The target, a TRAM domain-containing protein from Chloroflexota, has the sequence: MAIYKVSYVVIGRAHPGTIVNLDHRPGAGERVTLGDEDFIVVEVIDLMPPRGDFHFIHATCRPLNENEK

The starting binder is a nanobody of 122 residues: QVQLVESGGGLVQPGGSLRLSCAASGFTFSDYLMTWVRQAPGKGPEWIADIFLGGDINRDDSTKGRFTISRDNAKNTLYLQMTSLKPEDTALYYCTAIKFPSYGGEEPVEYRGPGTQVTVSS

Co-folded model of the target and the binder:
């Protein structure tokens, strides 16, 4: 059973120390809530090869633009 | 200066037990994913287990139930408790420390210790 360890970051901001467990790989274009604010995932990369059931993911996000709010 | 120093290896008979330690300095230990890896002569590296910042553990099935990873953030030390050792466990055991990026565009940072030899033989 795969577990995705996802480190989310926001362009131009720090989101230190937060890793989220997901049951799927996040996709570009996906809306995600971080704290009280929504963002759009713009890039998803593997930080290292999977080990055991774990996948190690880095997801870069951007703020919503005006028509997305 | 970043250092990872493993200890606790040695010669042990089949069925024996060892506790390996990995002492860390020069970085904020509690912010890092810690990992045990082994490498037998003539073979590629073999991942054993990870322990995450929050304590989640990820283990290779082949040593599951015999090897237990743990960490003591107050002592900046990672441990591997090995039991029921077999000759095929003979290898150089080393730890790694990995910090996930906190900002877009950063590369992950990985440190590796020199390792401690474990030899399981009659």
């Amino acid at each position: 059973m795969a577990i995705y360890k996802v480190s989310y970051v926001v362009i131009g901001r720090a989101h230190p120390g937060t890793i989220v467990n997901l049951d799927h790989r996040p996709g570009a274009g996906e809306r995600v809530t971080l704290g009280d604010e929504d963002f759009i995932v713009v890039e998803v990369i593997d930080l290292m090869p999977p080990r055991g059931d774990f996948h190690f993911i880095h997801a870069t996000c951007r703020p919503l633009n005006e028509n997305e709010k | 200066q970043v250092q990872l120093v493993e200890s606790g290896g040695g010669l042990v008979q089949p069925g024996g037990s060892l506790r390996l330690s990995c002492a860390a300095s020069g970085f904020t230990f509690s912010d890092y994913l810690m990992t045990w890896v082994r490498q037998a002569p003539g073979k590629g590296p073999e991942w054993i287990a990870d322990i995450f910042l929050g304590g989640d553990i990820n283990r290779d099935d082949s040593t599951k139930g015999r090897f237990t990873i743990s960490r003591d953030n107050a002592k900046n030390t990672l441990y591997l408790q090995m039991t029921s050792l077999k000759p095929e466990d003979t290898a150089l055991y080393y730890c790694t420390a990995i910090k996930f990026p906190s900002y877009g565009g950063e590369e992950p940072v990985e440190y590796r210790g020199p390792g401690t030899q474990v030899t399981v033989s009659s």

The site is a patch of target strands and loops, where the nonpolar Ile19, Leu47, Met48, Phe54 and Phe56 lie alongside the positively charged Lys5 and Arg51. The nanobody, numbered sequentially rather than by an antibody scheme, meets both charges with CDR2 and much of the nonpolar surface with CDR3. All structures and outcomes here are computed predictions, with no experiment behind them. Each mutant is built on and compared with the running best, initially the starting design.

The mutant combining N58S and Y103F comes out behind in the prediction. In the starting binder, Asn58 of CDR2 hydrogen-bonds to the backbone of target Arg51 and rests against Phe54, while Tyr103 of CDR3 lies on target Arg13 and Ala14. The mutant cannot be placed reliably on the target, so its contacts are unknown.

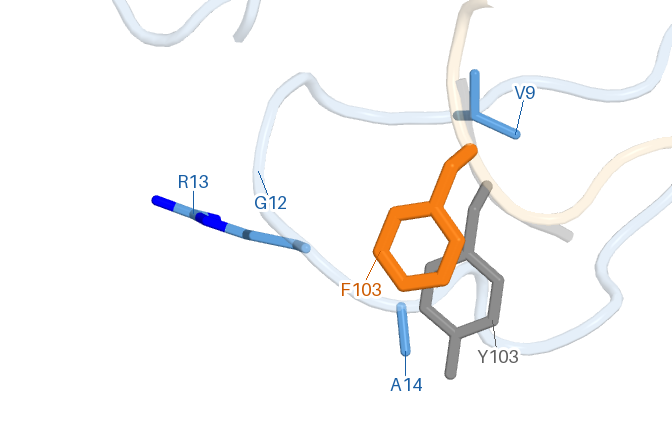
Y103F near target Val9, Gly12, Arg13 and Ala14, with the old side chain in gray, the new in orange and target residues in blue. In every panel, a dashed line is a polar contact in that particular model; only those that persist from model to model count as bonds in the text.

Pairing N58W with S102P is also expected to give a weaker binder. Tryptophan replaces the hydrogen-bonding amide with a bulky ring, and proline constrains CDR3 where serine only grazes target Val9 and Arg13 to His15. The pose is again uncertain, and neither replacement can be blamed alone.

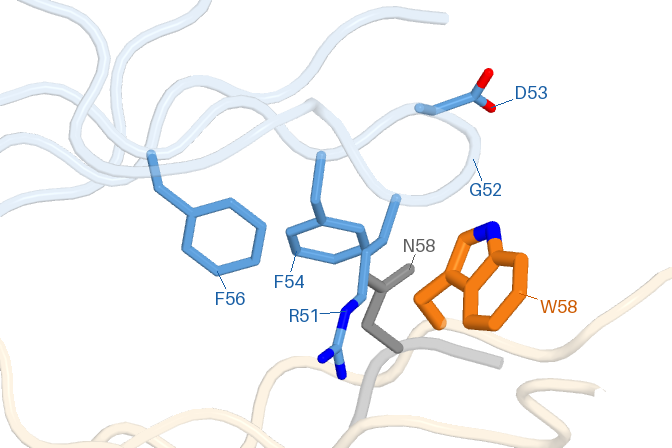
N58W beside target Arg51, Gly52, Asp53, Phe54 and Phe56.

With I57S and N58E, the design falls behind in the prediction. Binder Ile57 makes only marginal contact with target Phe54, and no dependable pose emerges for the mutant. Loss of binder Asn58 is common to the mutants so far, which suggests, without proving, that its contacts help to seat the starting design.

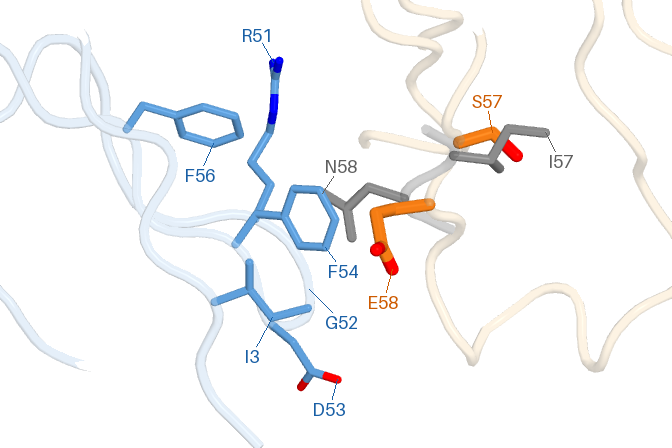
N58E and I57S, laid onto the earlier design's pose, with target Ile3, Arg51, Gly52, Asp53, Phe54 and Phe56.

Together, L33M, I98F and S102I are expected to make a far stronger binder, which becomes the running best. In CDR1, Met33 packs against target Met48 and Phe56, which leucine hardly reaches. In CDR3, Phe98 keeps the contact with target Met48 and adds Leu47. Binder Ile102 settles on target Gly17 and Ile19 and forms a backbone-to-backbone hydrogen bond with Gly17, although binder Tyr103 leaves target Ala14. Fuller burial of nonpolar surface is a plausible reason for the gain, which belongs to the replacements as a group.

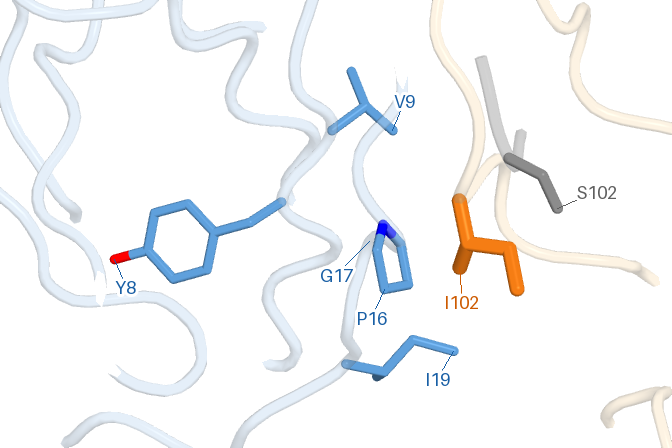
S102I among target Tyr8, Val9, Pro16, Gly17 and Ile19.

Adding N58M and Y103W puts the mutant behind in the prediction. Binder Met58 lies against target Phe54 and Phe56 but lacks the hydrogen bond to Arg51, while Trp103 of the binder reaches target His15 and Pro16. Framework Trp47 loses contact with target Gly52. The added packing apparently fails to repay what is lost.

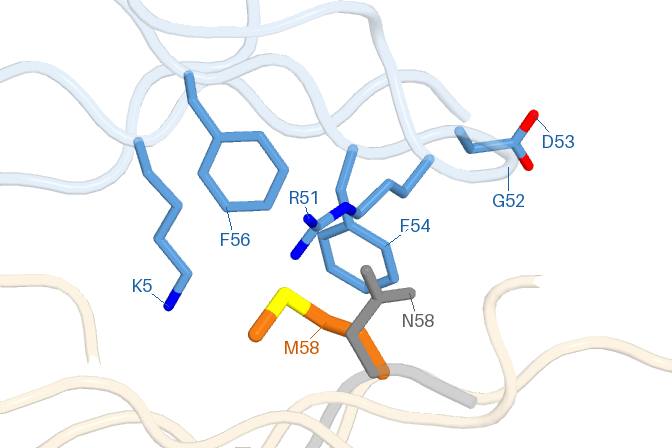
N58M with target Lys5, Arg51, Gly52, Asp53, Phe54 and Phe56.

The mutant carrying G54D and I102L comes out ahead in the prediction, and both replacements are kept. Where glycine in CDR2 has no steady contact, Asp54 forms a salt bridge with target Lys5, already the partner of binder Asp56. Leucine retains the contacts of binder Ile102 and adds target Thr18, while binder Phe100 loses its contact with target Phe56. The charge pair, the leucine's fit or both could account for the gain.

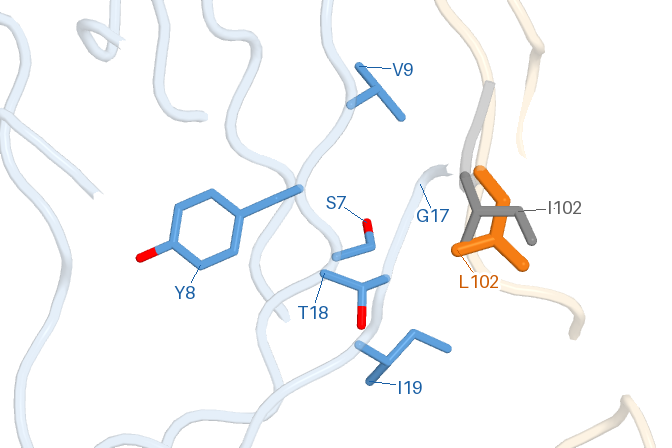
I102L against target Ser7, Tyr8, Val9, Gly17, Thr18 and Ile19.

On its own, G104P is expected to yield a stronger binder, and it joins the running best. Glycine at this CDR3 position merely brushes the target strand from Val9 to Ile11, whereas proline packs against both of those side chains. Binder Phe100 also regains target Phe56. Proline probably helps by covering nonpolar surface, and it may stiffen the loop as well.

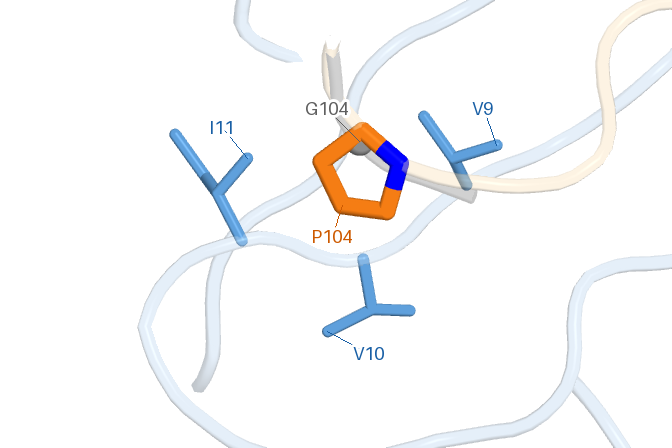
G104P beside target Val9, Val10 and Ile11.

The combination of D54N, D56T and P104E comes out behind in the prediction. Both salt bridges to target Lys5 disappear, along with the hydrogen bond from binder Asp56 to target Asn21. Binder Glu104 keeps contact with target Ile11 but not Val9, and brings a charge to a nonpolar patch. Any of these changes could contribute.

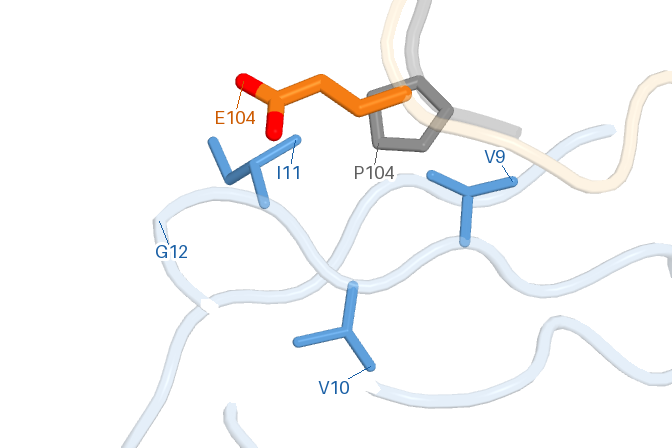
P104E near target Val9, Val10, Ile11 and Gly12.

For D54L with P104A, the expectation is a weaker binder. Leucine gives up the salt bridge to target Lys5 and finds no steady partner, while the small alanine reaches target Ile11 but loses Val9. Binder Asp56 and Phe100 also shed some packing, so the interface seems to thin in several places.

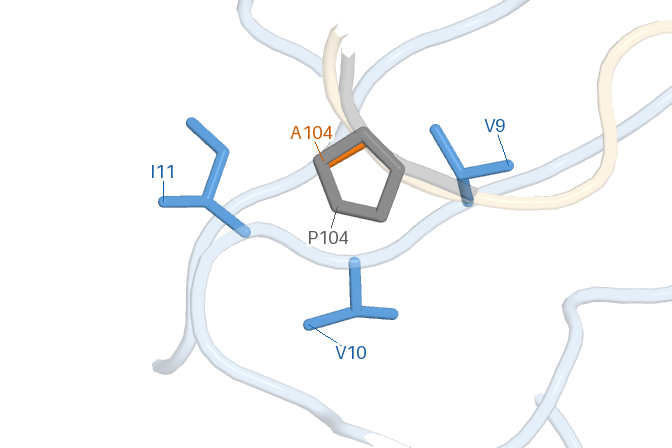
P104A next to target Val9, Val10 and Ile11.

D54S with P104V comes out about level in the prediction, leaving the running best unchanged. Serine scarcely touches target Lys5, but valine covers target Val9 and Ile11 as proline does, and binder Tyr103 gains contact with target Pro16. This suggests that nonpolar coverage matters more at binder position 104 than the proline ring itself, and that the salt bridge from position 54 is either minor or compensated here.

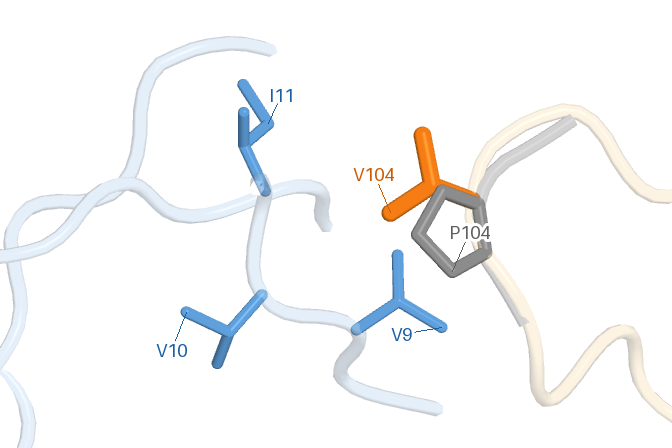
P104V with target Val9, Val10 and Ile11.

The single replacement F52I is expected to produce a far weaker binder. Phe52 of CDR2 packs against target Lys5, Phe54 and Phe56, and isoleucine keeps only the lysine contact. Since both side chains are hydrophobic, the loss points to the reach and flat face of the ring, which suit the target's two phenylalanines.

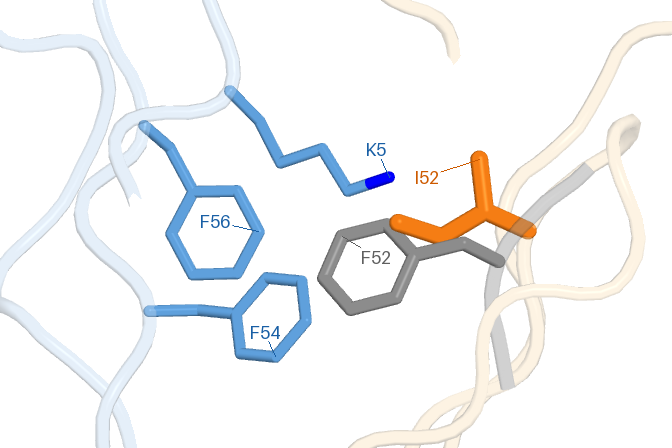
F52I among target Lys5, Phe54 and Phe56.

When F52N is combined with N58R, the mutant falls far behind in the prediction. Binder Asn52 likewise touches target Lys5 and misses both phenylalanines. Binder Arg58 lies against target Arg51 and Phe54, losing the backbone hydrogen bond and bringing like charges together. Binder Trp47 and Pro104 also lose contacts, though the preceding mutant suggests that the missing ring could explain much of the drop.

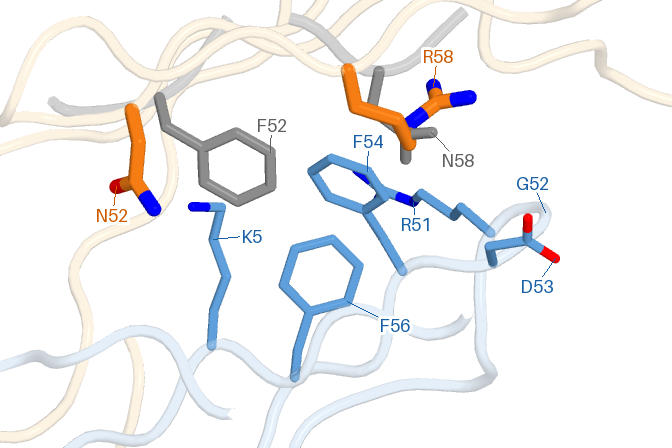
N58R and F52N with target Lys5, Arg51, Gly52, Asp53, Phe54 and Phe56.

F100W alone leaves the design behind in the prediction. Phe100 of CDR3 sits among target Lys5, Ser7, Ile19, Leu47 and Phe56, and tryptophan keeps all of these while adding Val6. The contacts do not explain the result, although the larger ring may fit less comfortably.

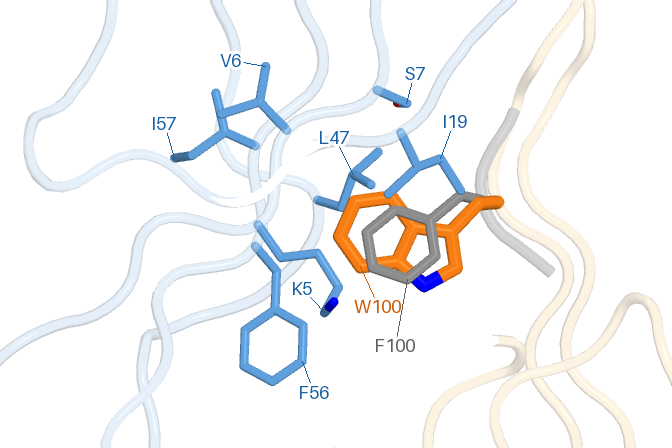
F100W amid target Lys5, Val6, Ser7, Ile19, Leu47, Phe56 and Ile57.

A mutant with D54Q and P101S is expected to be a weaker binder. Glutamine exchanges the salt bridge for hydrogen bonds to target Lys5 and the Ile19 backbone. In CDR3, Pro101 hydrogen-bonds through its backbone to target Ser7 and rests on Leu47 and His58, whereas serine makes only glancing contact. Losing the proline's contacts is a plausible cause, but its effect is not isolated.

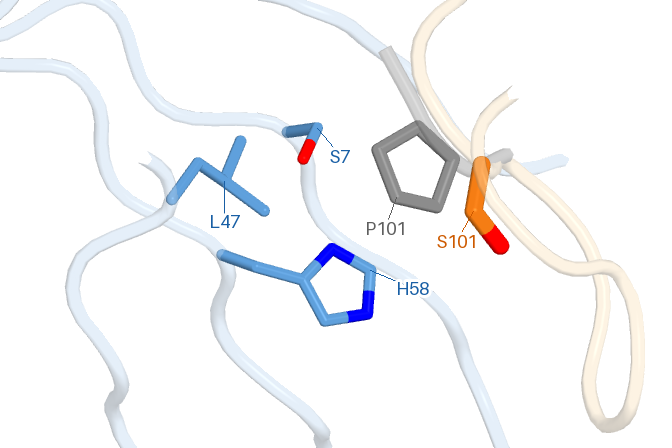
P101S beside target Ser7, Leu47 and His58.

Introducing D50P, D56F and F100R sends the design far behind in the prediction. The replacements remove the acidic partners of target Arg51 and Lys5 at binder positions 50 and 56, and put a positive charge in place of a ring that sits in largely nonpolar surroundings. With no trustworthy pose for the mutant, this reading rests on the old contacts alone.

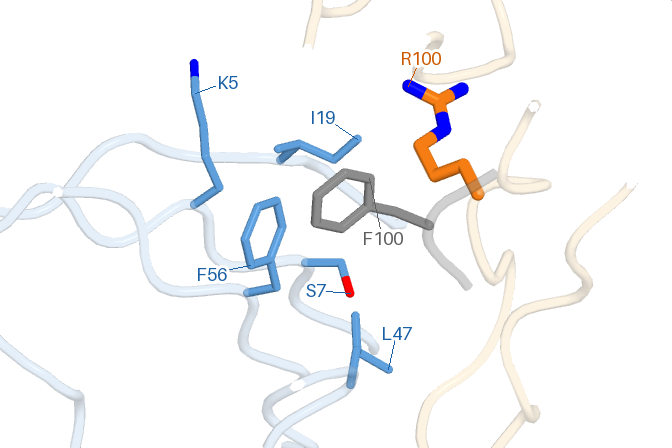
F100R, laid onto the earlier design's pose, with target Lys5, Ser7, Ile19, Leu47 and Phe56.

With M33L, N58W and Y103D, predicted binding is about the same, and the running best stands. Binder Leu33 keeps target Phe56 but loses Met48, and binder position 103 stays at the fringe, near target Val9. Binder Trp58 lies on target Arg51 and Phe54, perhaps making up in packing for the missing hydrogen bond. Asparagine therefore appears replaceable there in this setting.

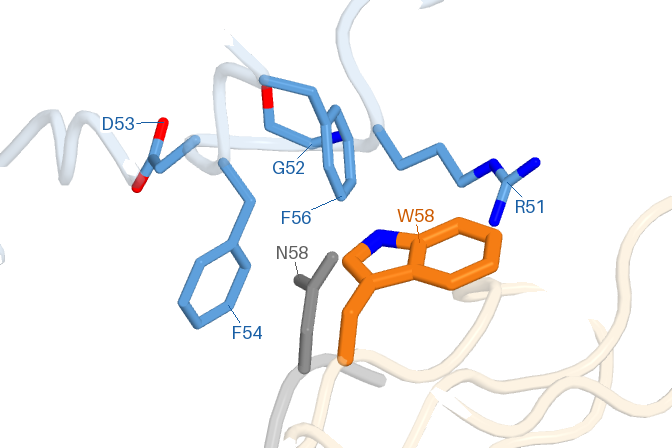
N58W against target Arg51, Gly52, Asp53, Phe54 and Phe56.

D50L together with Y103L is expected to give a far weaker binder. Leu50 in CDR2 touches target Arg51, Phe54 and Phe56 but cannot form aspartate's salt bridge to the arginine. Its binder neighbors suffer too, with Phe52 and Asp56 losing some packing and Asn58 its hydrogen bond. Because binder position 103 hardly meets the target before or after, the loss of Asp50 is the likelier cause.

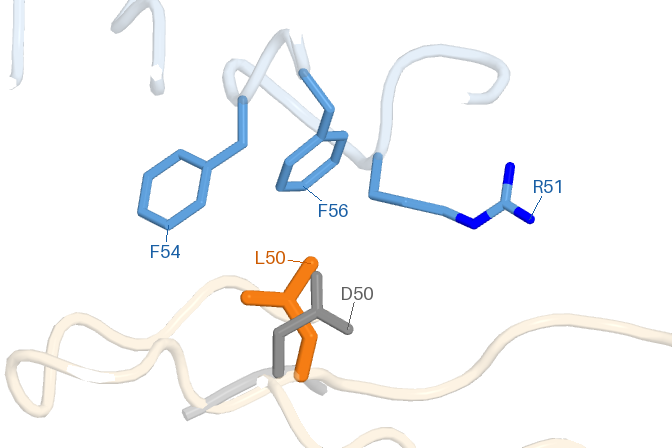
D50L near target Arg51, Phe54 and Phe56.

The best design overall carries L33M, G54D, I98F, S102L and G104P. It has a confidently modelled interface and is expected to be a far stronger binder than the start. Its sequence is: QVQLVESGGGLVQPGGSLRLSCAASGFTFSDYMMTWVRQAPGKGPEWIADIFLDGDINRDDSTKGRFTISRDNAKNTLYLQMTSLKPEDTALYYCTAFKFPLYPGEEPVEYRGPGTQVTVSS

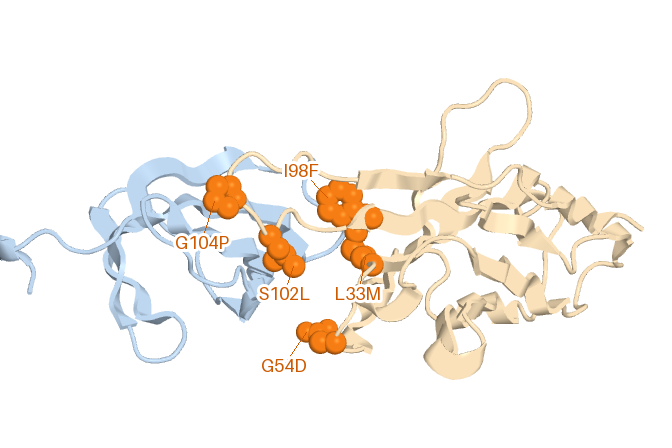
The whole final complex, with the target in pale blue, the binder in pale orange and side chains that differ from the start as orange spheres.

Against this target, the predictions favor a binder that pairs the two positive charges and closely covers the nonpolar surface around them. In CDR2, that means Asp50 facing target Arg51, Asp56 facing target Lys5 with the more dispensable binder Asp54 in support, and an aromatic ring at position 52 against target Phe54 and Phe56. Asparagine is a sound choice at binder position 58, though tryptophan is tolerated in one combination. Elsewhere on the binder, they favor Met33 and Phe98 over target Met48, Phe100 and Pro101 beside target Ser7 and Leu47, a branched nonpolar residue at 102 against target Ile19, and proline or possibly valine at 104 spanning target Val9 and Ile11. They argue against removing the ring at 52 or enlarging the one at 100 and, less directly, against losing the acids at 50 and 56 or placing a small or charged side chain at 104.